# Editing a minibinder against a plant Gnk2-homologous domain

The target is the Gnk2-homologous domain of putative cysteine-rich receptor-like protein kinase 31 from Arabidopsis thaliana.

Target sequence: QKCGESVFFRPNGNYDTNRRLVLSTLASNVSSQNNRFYNVSVGEGAGRIYALGLCIPGSDPRVCSDCIQLASQGLLQTCPNQTDSFYWTGDNADKTLCFVRYSNNSF

Starting binder: QSIEERKEEIKKEIREGKDLSKDPNQLMMIFLRIFQLAETPEGVEAAEELMEEIGENVTLSPSDQEIYDHLLDYIRQ

Structure prediction before any mutation:
Amino acid sequence: QKCGESVFFRPNGNYDTNRRLVLSTLASNVSSQNNRFYNVSVGEGAGRIYALGLCIPGSDPRVCSDCIQLASQGLLQTCPNQTDSFYWTGDNADKTLCFVRYSNNSF
Amino acid sequence: QSIEERKEEIKKEIREGKDLSKDPNQLMMIFLRIFQLAETPEGVEAAEELMEEIGENVTLSPSDQEIYDHLLDYIRQ
């Protein structure tokens, strides 16, 4: 995983609130898509966040959801105030590989 | 499906994806498939080849470049 090092947000501010919201909902939104792909933006102006989650297509929905949940919680714990972060995670044996990304810039 | 077959499929997507810089969703899925190859020792050389193909053929945004660099470092460790 990788936390951005150049831009930081104020903890518990508008961006952080939107970050926690989007990361808390990402697992269900990714795993429910047939192509296991979901992007979203939440908020306005300085509080606006862009997020992306994906799993390997064809992956089991429950396994994909668990992977995204783990990645999202990992980002919240290890990147406490970075505006741009991503996380590769999963278990190749079960094809549970997934990716989570968020940024204050559109991607 | 063999590692060589998977490599060639992904390589074709990279070459045919002339708008990958404008389709970050497809690019991130390609990165995830490369990551999947690199999770096994047998797939590492193929993953490195695919990363070189992206570096030679795709213009990456600064944030996509950061993800590319991180994945390449992971593959080479």

Every structure and binding outcome here is a computed prediction, not a measurement.

## 1. F35W/T40N

Problem: Is the binder variant F35W/T40N an upgrade?

Solution: No, it is a predicted downgrade. On binder helix 2, F35 rests against target W88 and L97. Tryptophan keeps both and adds target T89, while the loop edit T40N loses a glancing touch on target N92. The larger ring may unsettle its neighbours, though neither edit is tested alone. The starting design remains the reference, our best so far.

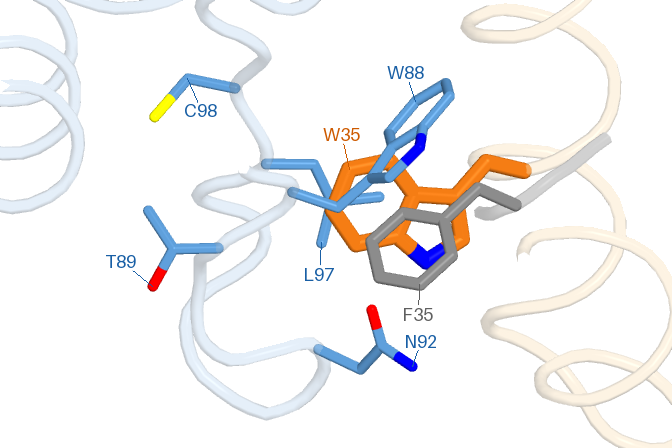
F35W near target W88, T89 and L97, with the old side chain gray, the new one orange and target residues blue. Only one of the repeated predictions is pictured each time, with dashes for its possible hydrogen bonds; the text goes by what most predictions agree on, which may be fewer bonds.

## 2. N25S/M28D

Problem: Does N25S/M28D strengthen or weaken the complex?

Solution: It does neither, in the model. Serine, like the asparagine before it, touches target F37. Binder D28 keeps methionine's contacts with target L52 and F99 and forms a salt bridge to target R101. Meanwhile, binder F31 and L32 lose target W88, so gains and losses may cancel.

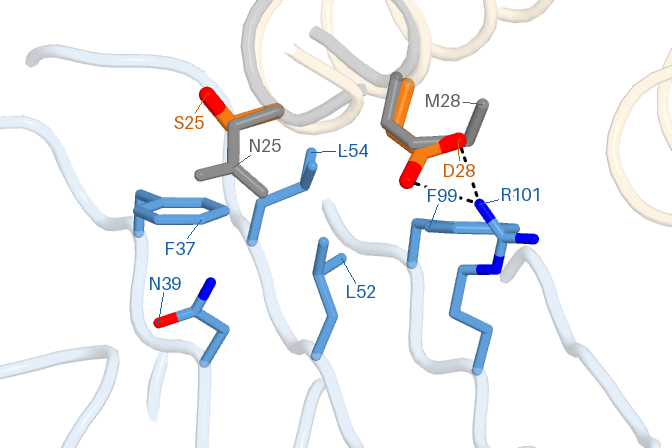
N25S/M28D with target F37, L52, F99 and R101.

## 3. Q36F

Problem: What consequence does Q36F have for binding?

Solution: Predicted binding becomes weaker. On helix 2, binder Q36 touches target L97, and phenylalanine extends that to target I56, N92 and K95. Elsewhere, binder H70 loses its hydrogen bond to the backbone of target Q1. The contacts do not clearly explain the decline.

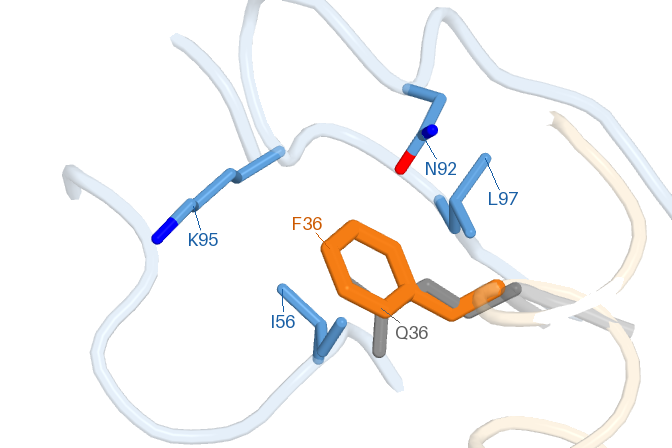
Q36F among target I56, N92, K95 and L97.

## 4. L32F/F35S

Problem: L32F/F35S would impair recognition of the target. True?

Solution: Not true; predicted recognition stays steady. Binder L32 sits in a largely hydrophobic patch formed by target L54, C55, I56, W88, L97 and C98. Phenylalanine, also nonpolar, covers much the same ground, trading target W88 for F99. Binder S35 gives up target L97 but hydrogen-bonds to target W88.

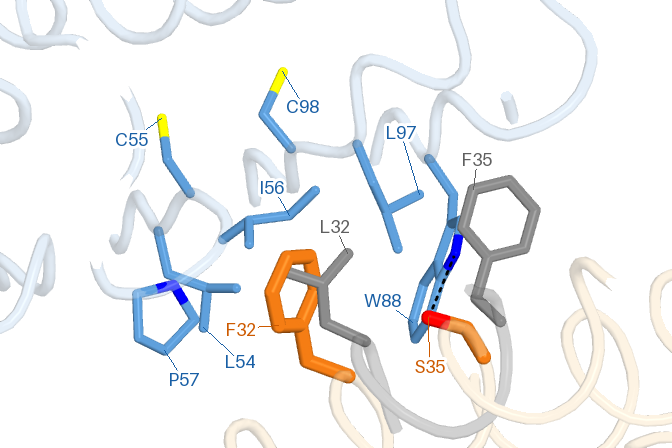
L32F/F35S with target L54, I56, W88 and L97.

## 5. L32P/H70L

Problem: Is binding impaired by L32P/H70L?

Solution: Yes, predicted binding is severely impaired. The edits replace binder L32 in the hydrophobic patch and binder H70, which meets target Q1, K2 and F86 from helix 4. The model cannot place this variant reliably, so its contacts are unknown. Proline plausibly disrupts helix 2, although H70L may contribute.

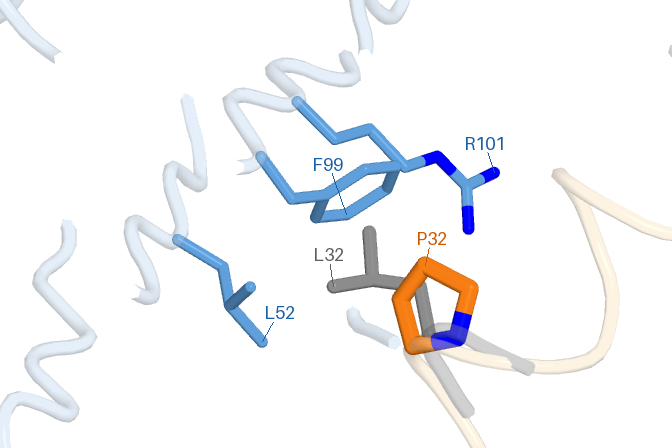
L32P, with the old binder overlaid on the new pose, near target L52, F99 and R101.

## 6. M28D

Problem: Is M28D alone an upgrade?

Solution: No, the model calls it a downgrade. Aspartate again pairs with target R101 and touches target F99, but methionine's contact with target L52 disappears. In this setting, the salt bridge may not repay the cost of putting a charge against nonpolar surface.

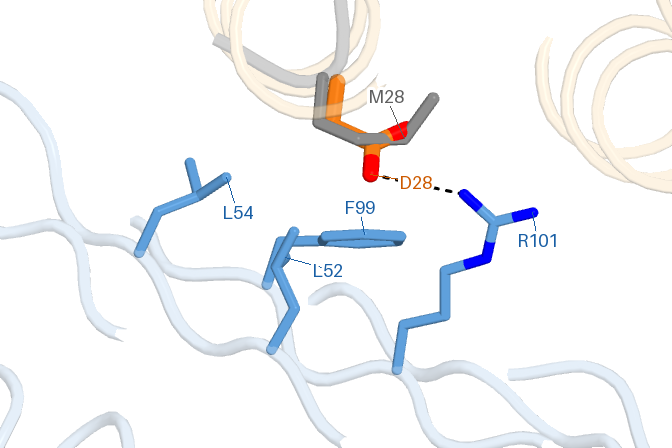
M28D beside target L52, L54, F99 and R101.

## 7. E66W

Problem: Does E66W strengthen or weaken the complex?

Solution: Neither, according to the prediction. On helix 4, binder E66 lies near another negative charge, target D84. Tryptophan removes that pairing and spreads across target K2, C3, G4, D84 and F86. Binder H70 lets go of target Q1, however, perhaps offsetting the gain.

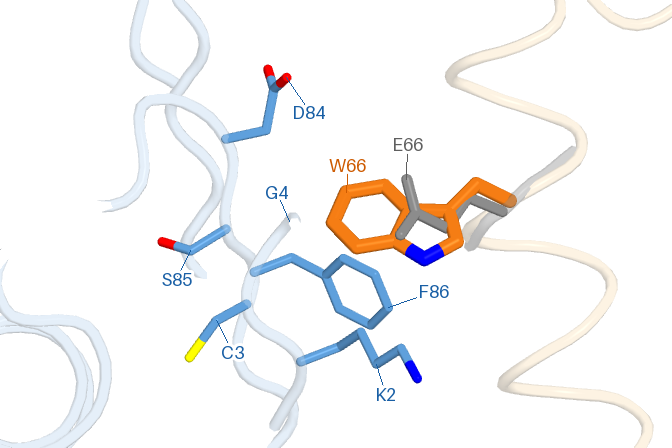
E66W with target K2, C3, G4, D84 and F86.

## 8. E39K/H70D

Problem: What does E39K/H70D do to binding?

Solution: Predicted binding becomes stronger. On helix 2, binder E39 touches target N92, whereas lysine hydrogen-bonds to the backbone of target G90 and lies against target L97. Binder D70 retains only target F86 from histidine's contacts. Lysine's long, amine-tipped chain may suit this edge of the site, but the credit cannot be divided. Both edits enter the reference.

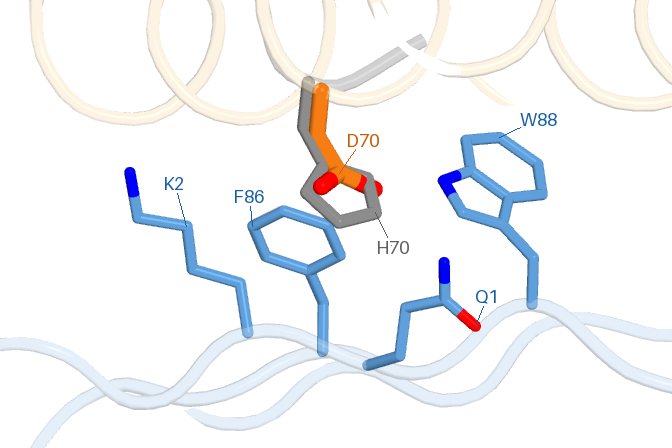
H70D near target Q1, K2, F86 and W88.

## 9. D64W

Problem: D64W would impair recognition of the target. True?

Solution: True, and the predicted loss is large. On helix 4, binder D64 forms a salt bridge with target R101. Tryptophan abandons it and leans on target F107, which binder P24 no longer reaches. The charge pair looks like an important anchor, though the added bulk could also hurt.

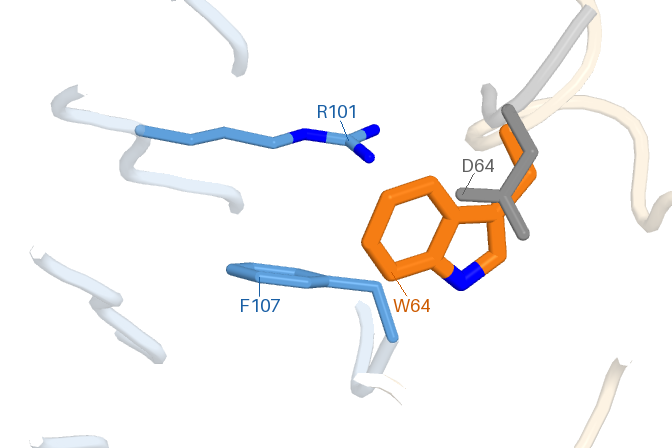
D64W with target R101 and F107.

## 10. M28D/F35L

Problem: Is binding impaired by M28D/F35L?

Solution: No, predicted binding is preserved. Binder D28 again exchanges target L52 for a salt bridge to target R101, and binder L35 keeps phenylalanine's partners, target W88 and L97. M28D's effect seems to depend on context, but the reference has changed too, so F35L is not necessarily what compensates.

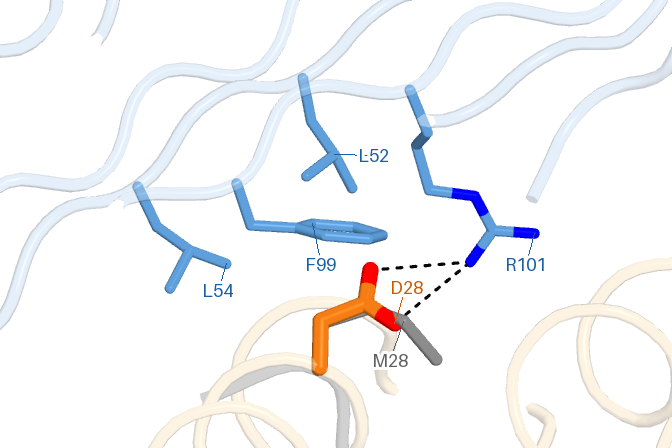
M28D with target L52, L54, F99 and R101.

## 11. M28L

Problem: Is M28L an upgrade?

Solution: No, more of a predicted sidegrade. Leucine holds methionine's contacts with target L52 and F99 and adds target L54, while binder S63 loses its hydrogen bond to target R101. Either nonpolar side chain appears to suit these target strands, and the reference keeps M28.

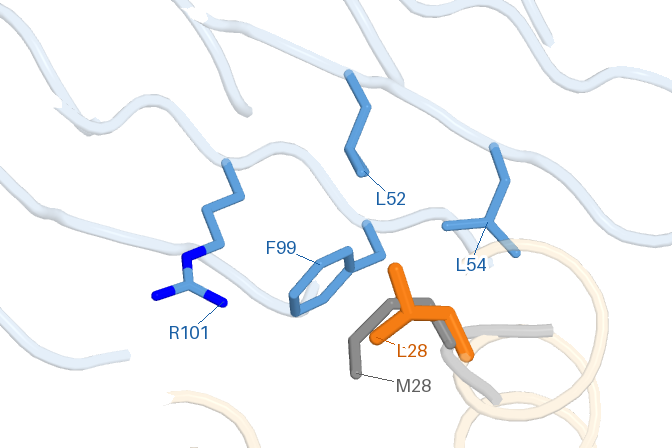
M28L facing target L52, L54, F99 and R101.

## 12. L32D/E66Y

Problem: Does L32D/E66Y strengthen or weaken the complex?

Solution: It greatly weakens the modelled complex, leaving no trustworthy arrangement to inspect. Binder E66 only grazes target F86 in the reference, and that position has already tolerated an aromatic ring. Suspicion therefore falls on L32D, which would push a charge into the hydrophobic patch around target L54 and I56, although it is not tested alone.

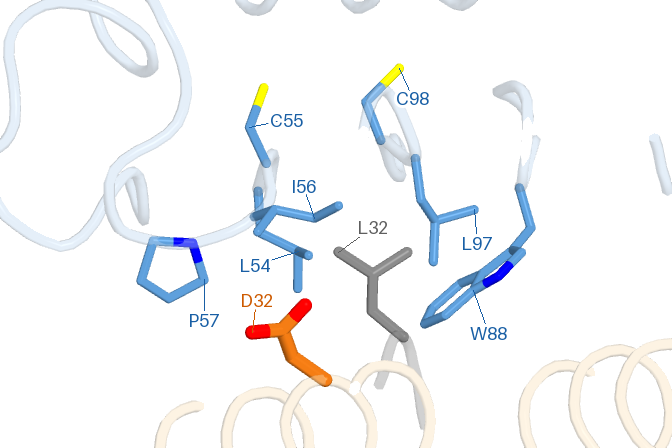
L32D with target L54, I56, W88 and L97.

## 13. M29Y/K39S

Problem: What consequence does M29Y/K39S have for binding?

Solution: Binding is expected to weaken. On helix 2, tyrosine keeps methionine's contacts with target L54 and P57. Binder S39 hydrogen-bonds to target N92 but gives up lysine's hold on target G90 and L97. Losing lysine's reach is one possible cause, and tyrosine's bulk is another.

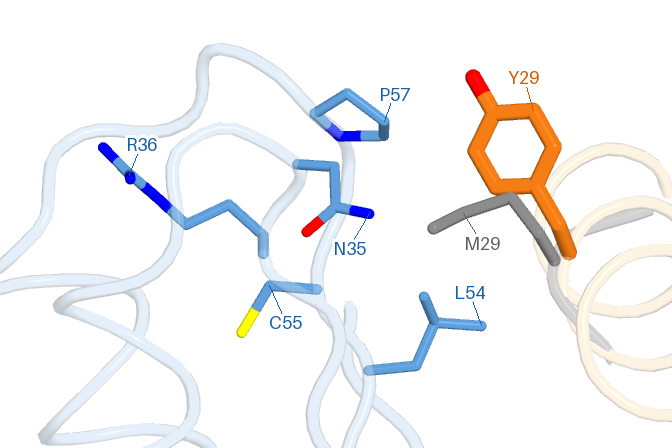
M29Y near target N35, R36, L54 and P57.

## 14. N25E/F35K

Problem: N25E/F35K would impair recognition of the target. True?

Solution: Not true; recognition is predicted to improve. Binder position 25 stays against target F37 while its hydrogen bond moves from target N39 to target N35. Binder K35 touches target W88 and L97 as phenylalanine does, presumably through its hydrocarbon stem. Binder M28 also gains target L54, and binder D70 hydrogen-bonds to target W88. Either edit could be responsible, and both join the reference.

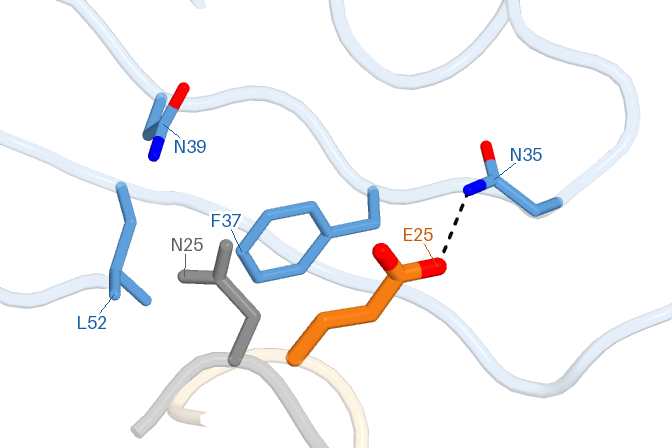
N25E beside target N35, F37 and N39.

## 15. P24Y

Problem: Is binding impaired by P24Y?

Solution: No, it is preserved in the model. On helix 2, tyrosine keeps proline's contact with target F107, reaches target L52 and hydrogen-bonds to target R101. But binder M28 loses target F99 and binder I67 loses target W88, which may even things out. The reference keeps P24.

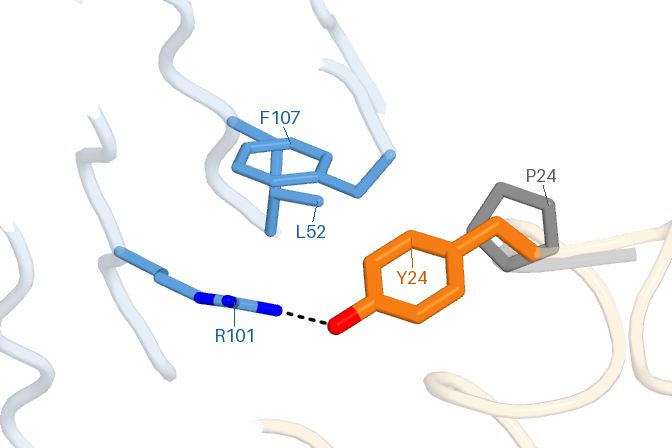
P24Y with target L52, R101 and F107.

## 16. Q36W

Problem: Is Q36W an upgrade?

Solution: Yes, a predicted upgrade. In the reference, binder Q36 touches target I56, D94 and L97 and hydrogen-bonds to the D94 backbone. Tryptophan gives up D94 and lies across target I56, K95, T96 and L97. Aromaticity alone cannot explain the gain, since Q36F fares worse in the starting design. Tryptophan's broader ring or the intervening edits may make the difference. The edit is kept.

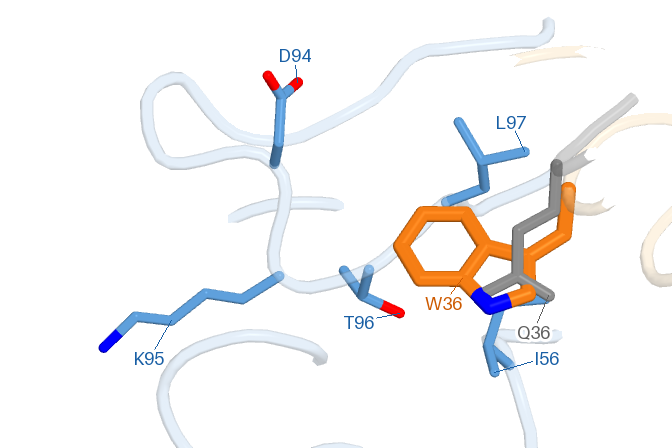
Q36W among target I56, D94, K95, T96 and L97.

## What this target wants

The best design overall carries N25E/F35K/Q36W/E39K/H70D. It is predicted to bind far better than the start, and its interface is modelled with confidence.

Final binder: QSIEERKEEIKKEIREGKDLSKDPEQLMMIFLRIKWLAKTPEGVEAAEELMEEIGENVTLSPSDQEIYDDLLDYIRQ

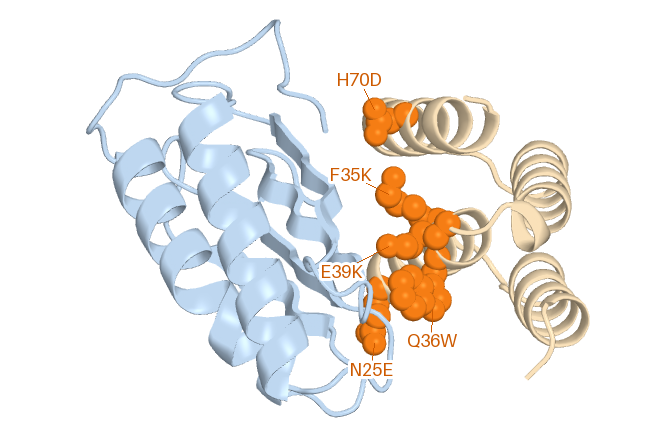
The whole final complex, with the target pale blue, the binder pale orange and side chains that differ from the start as orange spheres.

The predictions favor a nonpolar centre on binder helix 2. Binder L32 occupies the patch around target L54, I56, W88 and L97, and phenylalanine is tolerated there alongside F35S. Methionine or leucine at binder position 28 covers target L52 and F99, while binder M29 meets target L54 and P57.

Around that centre, they favor tryptophan at binder position 36 and long, charged side chains nearby. Binder E25 hydrogen-bonds to target N35, binder K35 lies along target W88 and L97, and binder K39 ends up in a salt bridge with target D94. These charged residues all arrive in paired edits, so their individual worth is uncertain.

On helix 4, the favored design holds target R101 with an acidic binder D64 and a hydrogen bond from binder S63. Nonpolar binder I67 sits against target F86, W88 and F99, and binder D70 hydrogen-bonds to target W88.

The predictions argue most strongly against variants that put proline or aspartate at binder position 32, or replace binder D64 with tryptophan. They also counsel caution with M28D, and with assuming that a larger ring is better merely because it touches more of the target.